The binder, a nanobody, covers a surface of a bacterial ester cyclase where helices meet neighbouring loops and strands. Aromatic and aliphatic side chains make up much of this patch, interspersed with glycines and polar residues. All structures and binding outcomes described here are computed rather than measured.

Target sequence: MEQFKKNKEFIIEYFAAVSGVAKSRSLMEQFATDQGLIGHVEFFEAAFPKYEVLADEITAEDNRVVVRARFKGTHQGDLAGIPATYKSVEFPFAIGYEVENNKIVNHWLIADQMSLMEQLGATPKAEAVH

Starting nanobody sequence: QVQLQESGGGLVQAGGSLRLSCTTSGFTLGYDQYSWFRQAPGEEREFVGAIWVRRGTTDYADSVKGRFTISRDNAKNTFYLQMNSLKTEDTAVYYCARLALKLMFSSTLVWGQGTQVTVSS

Modelled complex:
């Protein structure tokens, strides 16, 4: 099997393993050595316990895998100074992974932060005027 | 630019104690995580423990839980690793790391240069 297909299957396995479950460091270390990713996941897990990541499109080339995905969670903890709102959110993001030796070693992330903030009611522009 | 400097490493007998320091320079951002990692010769770098500055929560590897404690001194921009009941297995180079979160989805991870800890039997 060509390496990029193995990398794609690995990222599918990763999403399936972490989506909707509590994301401990030990779970993340099964899939990643990228400490930036692990810390980022821990940050969001604390605010959105057991948040889902749902892959909509996956593209792989060489050691790189890009996923267009959705974040789904309920806001139950402090998020960068925003106290728990208990609102459920769903917003898109794109994440690129570098895979080496069946581990994520680097990533980049672009997410719809405005959609998240509007759904939490954390910006004046999120409210409808009617 | 943020720079991290570890200090306090050295030689200690098994059962002893040692305190490592990690001093930050440059700038301060909110929502930082400070962490300690270690690497023995021929081994992968291993997580030891972390503290989230704003939340105040800590986490430790099972191998050090109950023996190691992370604390901070905001006045000195310094984080500490207090290591008690040291074992020869704790021998490693210890690294401080800082994860600074910007705009919640953007983060920067910075490493120190490392300090050697040697535990003799």
């Amino acid at each position: 099997m060509e390496q990029f297909k193995k990398n794609k299957e690995f990222i599918i396995e990763y999403f399936a393993a972490v989506s909707g479950v509590a994301k401990s460091r030990s779970l993340m270390e099964q899939f990643a050595t990228d400490q930036g990713l692990i810390g980022h996941v821990e940050f969001f897990e604390a605010a959105f316990p057991k948040y889902e990541v749902l892959a909509d499109e996956i593209t792989a080339e060489d050691n790189r895998v890009v996923v267009r995905a959705r974040f789904k969670g309920t806001h139950q903890g402090d998020l960068a100074g925003i106290p728990a709102t208990y609102k459920s959110v769903e917003f898109p993001f794109a994440i690129g992974y570098e895979v080496e030796n069946n581990k994520i070693v680097n990533h980049w992330l672009i997410a719809d932060q405005m959609s998240l903030m509007e759904q939490l009611g954390a910006t004046p522009k999120a409210e409808a005027v009617h | 630019q943020v720079q991290l400097q570890e200090s306090g490493g050295g030689l200690v007998q098994a059962g002893g104690s040692l305190r490592l320091s990690c001093t930050t320079s440059g700038f301060t951002l909110g929502y930082d995580q400070y962490s300690w990692f270690r690497q023995a010769p021929g081994e992968e770098r291993e997580f030891v423990g972390a503290i989230w500055v704003r939340r105040g929560t800590t986490d430790y590897a099972d191998s050090v839980k109950g023996r190691f404690t992370i604390s901070r001194d905001n006045a000195k921009n310094t984080f500490y690793l207090q290591m008690n009941s040291l074992k020869t297995e704790d021998t490693a180079v210890y690294y401080c790391a800082r994860l600074a979160l910007k705009l919640m989805f953007s983060s920067t991870l910075v490493w120190g240069q490392g300090t050697q800890v040697t535990v003799s039997s």

Numbering runs sequentially along each chain, not by an antibody scheme, and residues belong to the binder unless marked as the target's. Each candidate is built on and compared with the reference, the best design so far.

## Candidate 1

The edit is Leu99→Val, and the predicted verdict is strongly destabilizing for binding. Leu99, in CDR3, rests against target Gly39, whereas the variant cannot be placed reliably. Glycine leaves the helix backbone exposed, and the shorter valine may fail to reach it.

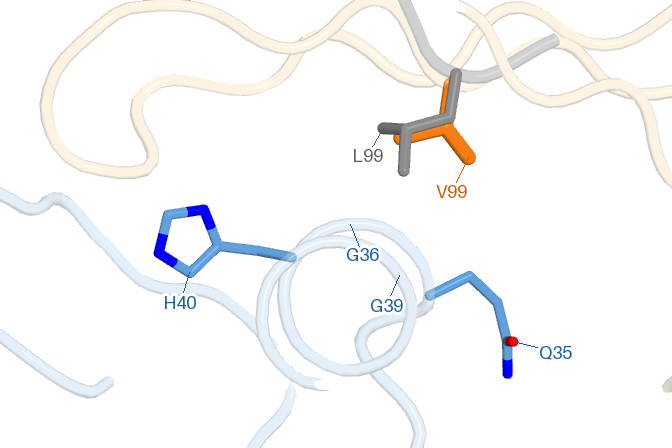
Leu99→Val overlaid on the earlier pose near target Gly36, Gly39 and His40, with the old side chain gray, the new one orange and target residues blue. These views use one predicted model apiece and draw its polar contacts as dashes; the description keeps to bonds found in a majority of the models.

## Candidate 2

Relative to the reference, Leu103→Ile + Ser107→Asn is predicted to disfavor complex formation. These CDR3 residues originally only graze target Gln113 and Gly36, respectively. The variant has no dependable pose, which such marginal contacts do not explain.

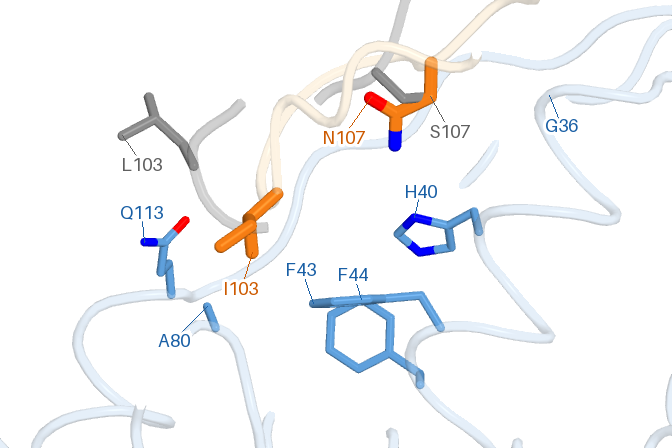
Leu103→Ile + Ser107→Asn overlaid on the earlier pose near target Gly36, His40 and Gln113.

## Candidate 3

Given Met104→Phe + Ser107→Gly, the binder is expected to bind better, and it becomes the reference. In CDR3, Met104 lies against target Leu79, Ala80 and Gln113. Phe104 instead meets target Ala111, Gln113, Leu116 and Met117, with a backbone-to-backbone hydrogen bond to that alanine. The ring plausibly suits these mostly nonpolar neighbours. Gly107 makes no lasting contact, but this comparison alone cannot separate the edits.

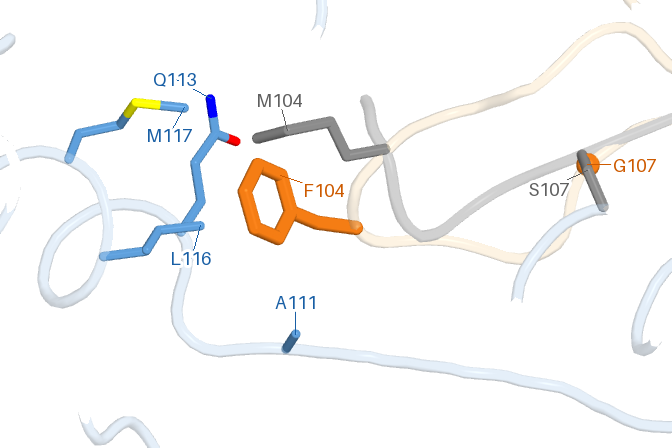
Met104→Phe + Ser107→Gly near target Ala111, Gln113, Leu116 and Met117, with the old binder overlaid on the new pose.

## Candidate 4

The Phe104→Tyr + Leu109→His variant's predicted affinity falls sharply. No convincing complex remains to preserve the Phe104 contacts or the packing of CDR3 Leu109 against target Gln35. Both edits add polar groups, which may be costly to bury, and either could be responsible.

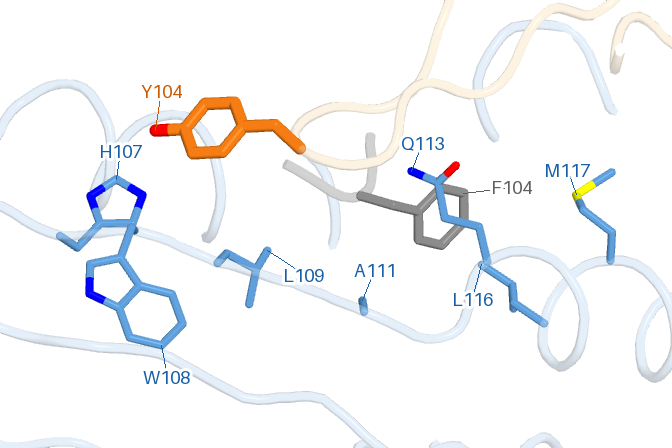
Phe104→Tyr near target Ala111, Gln113, Leu116 and Met117.

## Candidate 5

For Tyr31→Leu + Phe104→His, the computed binding verdict is strongly unfavorable. In the reference, CDR1 Tyr31 touches target Ala80 and Phe104 lies against target Leu116 and Met117. The variant's placement is uncertain. Histidine may be too polar for that patch, although the loss of tyrosine could also contribute.

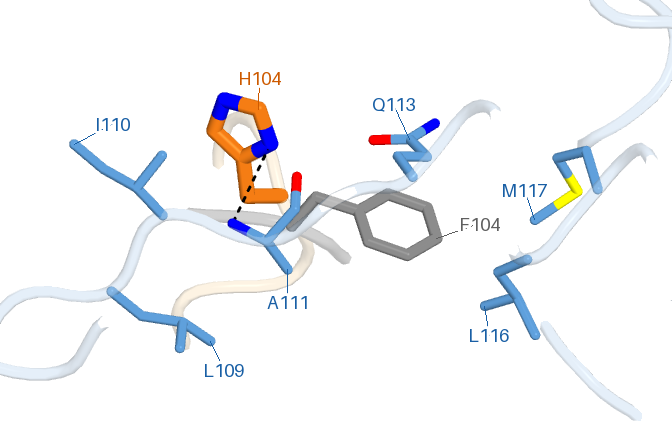
Phe104→His near target Ala111, Leu116 and Met117.

## Candidate 6

The binder bearing Gly107→Ser is predicted to hold the target better than the reference, and replaces it. Where glycine has no persistent partner, the restored serine packs against target His40 and hydrogen-bonds to it. Backbone hydrogen bonds also link Lys102 and Leu103 to this histidine, suggesting that serine helps organize CDR3. This design differs from the start only by Met104→Phe, so that edit appears beneficial by itself.

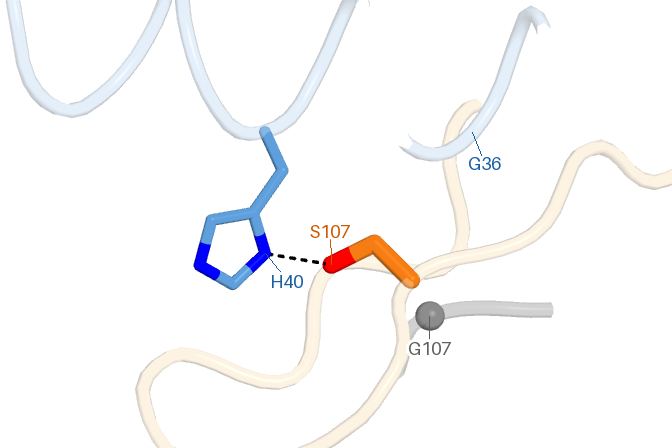
Gly107→Ser beside target Gly36 and His40.

## Candidate 7

The edits are Ser107→Thr + Leu109→His, and the modelled effect is strongly destabilizing for binding. The original residues engage target His40 and Gln35, respectively, but the variant yields no reliable pose. Threonine keeps a hydroxyl, and His109 also appears in candidate 4, so suspicion falls on the histidine, though neither edit is tested alone.

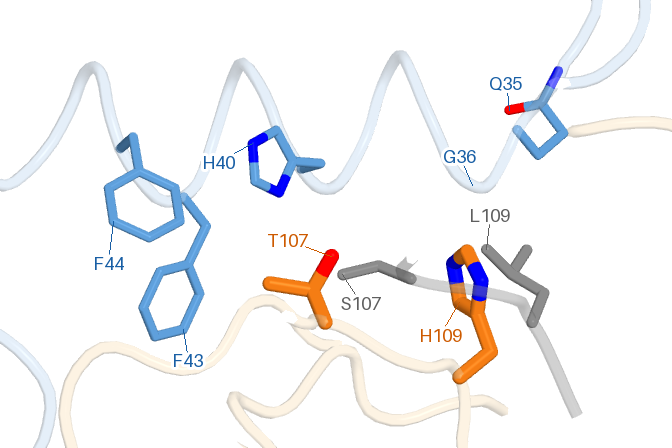
Ser107→Thr + Leu109→His near target Gln35, Gly36 and His40.

## Candidate 8

Compared with the reference, Leu101→Phe + Phe104→Leu is predicted to favor complex formation strongly, and both edits are carried forward. CDR3 position 101 still touches target Phe43, now ring against ring. Leu104 gives up the hydrogen bond to target Ala111 and settles against target Phe43, Leu79, Gln113 and Met117.

The pose shifts, so that CDR2 Arg54 forms a salt bridge with target Asp78, Trp52 regains target Gly39, and Phe105 meets target Phe44. Better nonpolar enclosure of target Phe43 may underlie the gain, but the credit belongs to the pair.

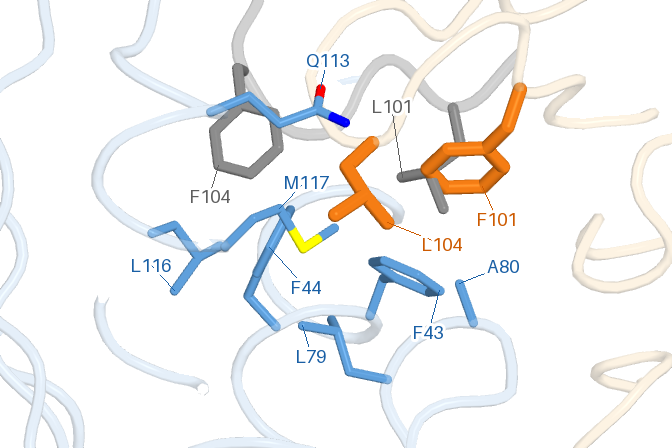
Leu101→Phe + Phe104→Leu near target Phe43, Leu79, Gln113 and Met117, with the old binder overlaid on the new pose.

## Candidate 9

With Leu99→Ser + Leu109→Gln, the binder is expected to bind far worse. The two leucines cover target Gln35, Gly36 and Gly39, and without them no trustworthy pose emerges. Polar replacements probably pack poorly on this glycine-rich helix face.

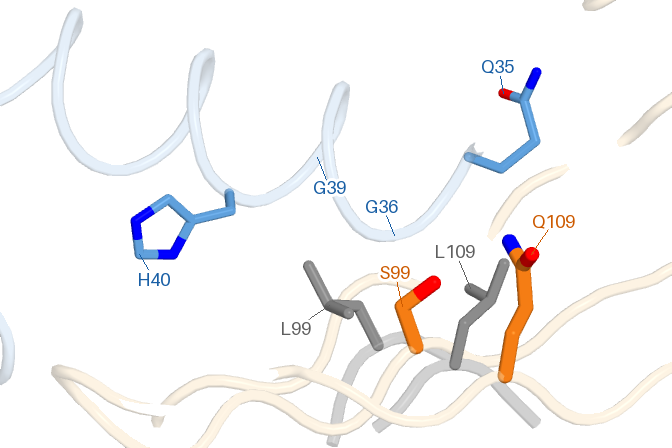
Leu99→Ser + Leu109→Gln near target Gln35, Gly36 and Gly39.

## Candidate 10

The Tyr31→Asn + Arg55→Ser variant's predicted affinity is roughly maintained, and the reference stands. Asn31 keeps the tyrosine's contacts with target Phe43 and Ala80. In CDR2, Arg55 hydrogen-bonds to the backbone of target Phe43 and Asp78, whereas Ser55 has no stable contact. Those bonds seem dispensable, perhaps because water substitutes for them.

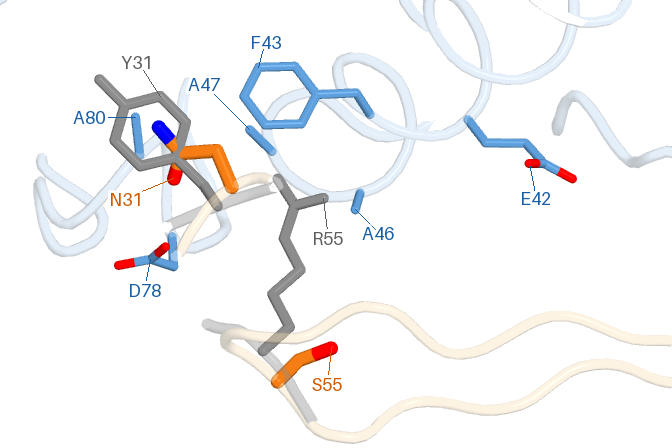
Tyr31→Asn + Arg55→Ser near target Phe43, Asp78 and Ala80.

## Candidate 11

For Arg54→His + Leu104→Phe, the predicted binding verdict is strongly unfavorable. At position 54, the salt bridge to target Asp78 becomes a hydrogen bond. Phe104 returns to target Ala111, the pose shifts, and Phe105 loses target Phe44 and Phe91. Phenylalanine, though preferred to methionine earlier, may fit less well than leucine alongside Phe101. The lost charge could matter as much.

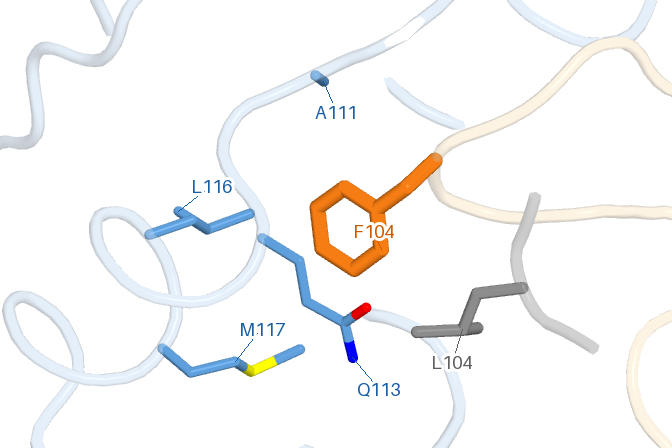
Leu104→Phe near target Ala111, Gln113, Leu116 and Met117, with the old binder overlaid on the new pose.

## Candidate 12

The binder bearing Phe101→Ile + Leu104→Ile is predicted to hold the target less well than the reference. Ile101 still touches target Phe43, while Ile104 leaves that ring and takes up target Phe44 and Leu116. New hydrogen bonds to target His40 do not compensate, suggesting that side-chain shape matters here as well as hydrophobicity.

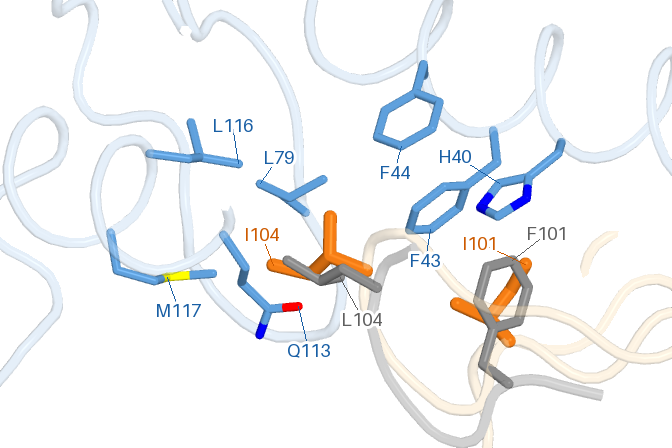
Phe101→Ile + Leu104→Ile near target His40, Phe43, Phe44 and Leu116.

## Candidate 13

Relative to the reference, Leu29→Phe + Leu109→Ile is computed to disfavor complex formation. CDR1 position 29 has no sustained target contact with either side chain, and Ile109 retains target Gln35 and Gly36. Arg54 and Arg55 lose packing against target Gly81 and Phe43, respectively, but contacts at the edited sites do not explain the decline.

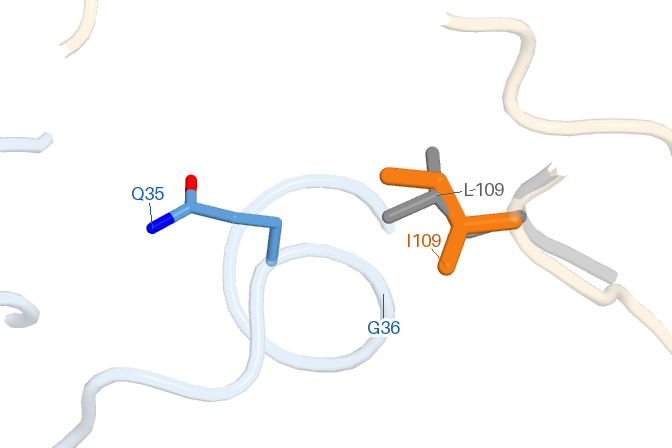
Leu109→Ile beside target Gln35 and Gly36.

## Candidate 14

Given Arg55→Thr + Leu103→Asn, the binder is expected to bind better, and it becomes the reference. Thr55 trades the arginine's hydrogen bonds for packing against target Asp78, and Asn103, like leucine, only brushes target Gln113. Nearby, Phe101 gains contact with target His40, and Leu104 gains backbone hydrogen bonds to target His40 and Gln113. The benefit may be indirect, through better seating of CDR3, and cannot be assigned to one edit.

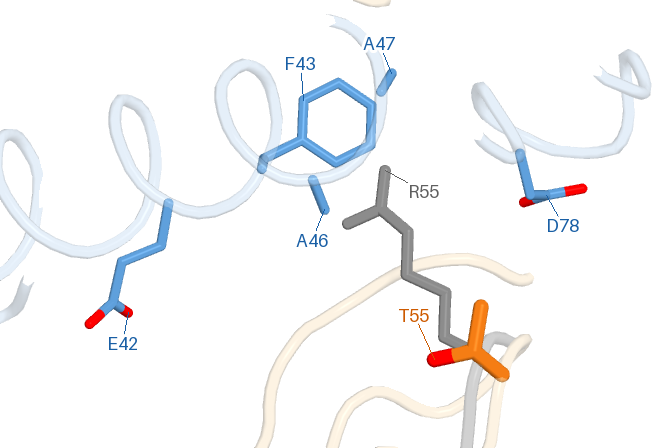
Arg55→Thr near target Phe43, Ala46 and Asp78.

## Candidate 15

The edit is Phe101→Asn, and the computed verdict is strongly destabilizing for binding. Phe101 lies against target His40 and Phe43, while asparagine holds neither. Leu104 and Ser107 also lose their hydrogen bonds to target His40, so the ring probably supports the surrounding loop.

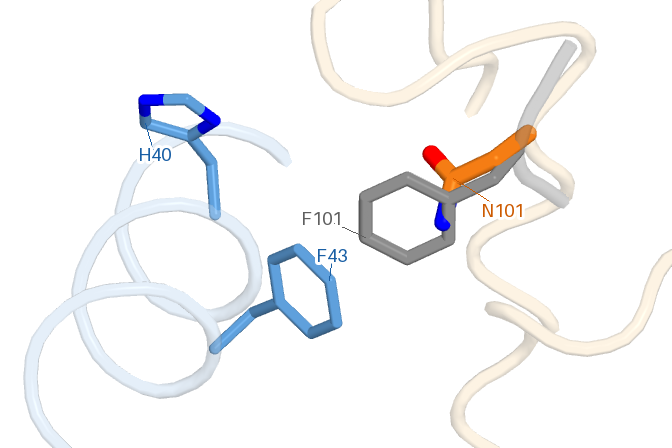
Phe101→Asn beside target His40 and Phe43.

## Candidate 16

The Phe101→Trp variant's predicted affinity drops steeply. Tryptophan still reaches target His40 and Phe43, yet the same two hydrogen bonds disappear and Thr55 leaves target Asp78. The larger ring likely displaces its neighbours.

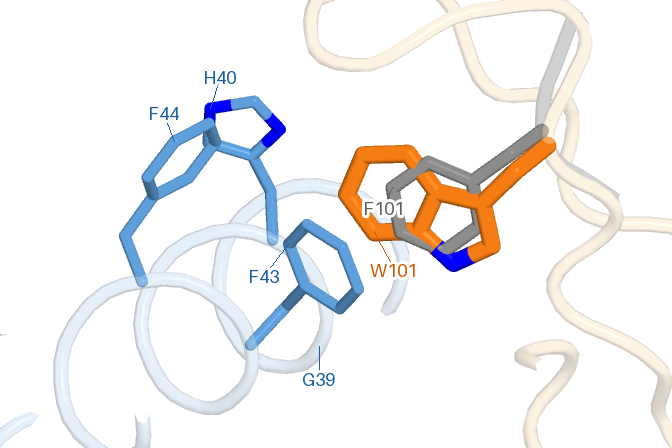
Phe101→Trp near target Gly39, His40, Phe43 and Phe44.

## Best design and target preferences

Candidate 14 is the best overall and is predicted to bind far better than the start, with a confidently modelled interface. It carries Arg55→Thr + Leu101→Phe + Leu103→Asn + Met104→Leu.

Final sequence: QVQLQESGGGLVQAGGSLRLSCTTSGFTLGYDQYSWFRQAPGEEREFVGAIWVRTGTTDYADSVKGRFTISRDNAKNTFYLQMNSLKTEDTAVYYCARLAFKNLFSSTLVWGQGTQVTVSS

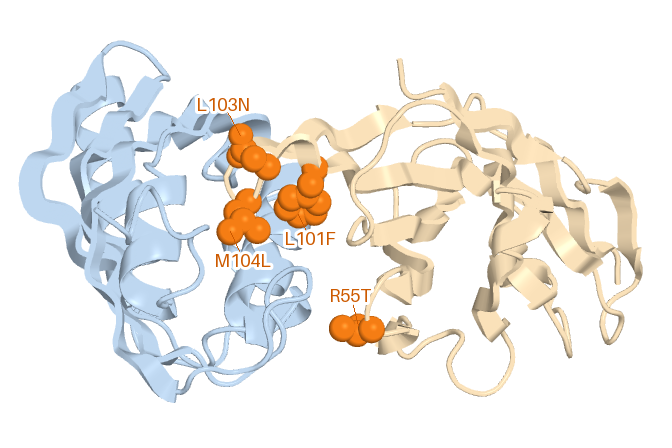
The whole final complex, with the target pale blue, the binder pale orange and side chains that differ from the start as orange spheres.

The predictions favor a closely fitted, largely nonpolar CDR3 face. Leu99 and Leu109 cover the target helix from Gln35 to Gly39, Phe101 and Leu104 flank target Phe43, and Phe105, never varied, reaches target Phe44 and Phe91. Polar support comes from Ser107, whose small side chain suits target His40, and probably from the positive charge of Arg54 opposite target Asp78. Positions 31, 55 and 103 accept smaller polar residues.

The predictions disfavor valine at 99 and either asparagine or tryptophan at 101. With less certainty, because the edits come in pairs, they also argue against polar side chains at 99, 104 and 109, isoleucine at 101, 104 and 109, and loss of the charge at 54.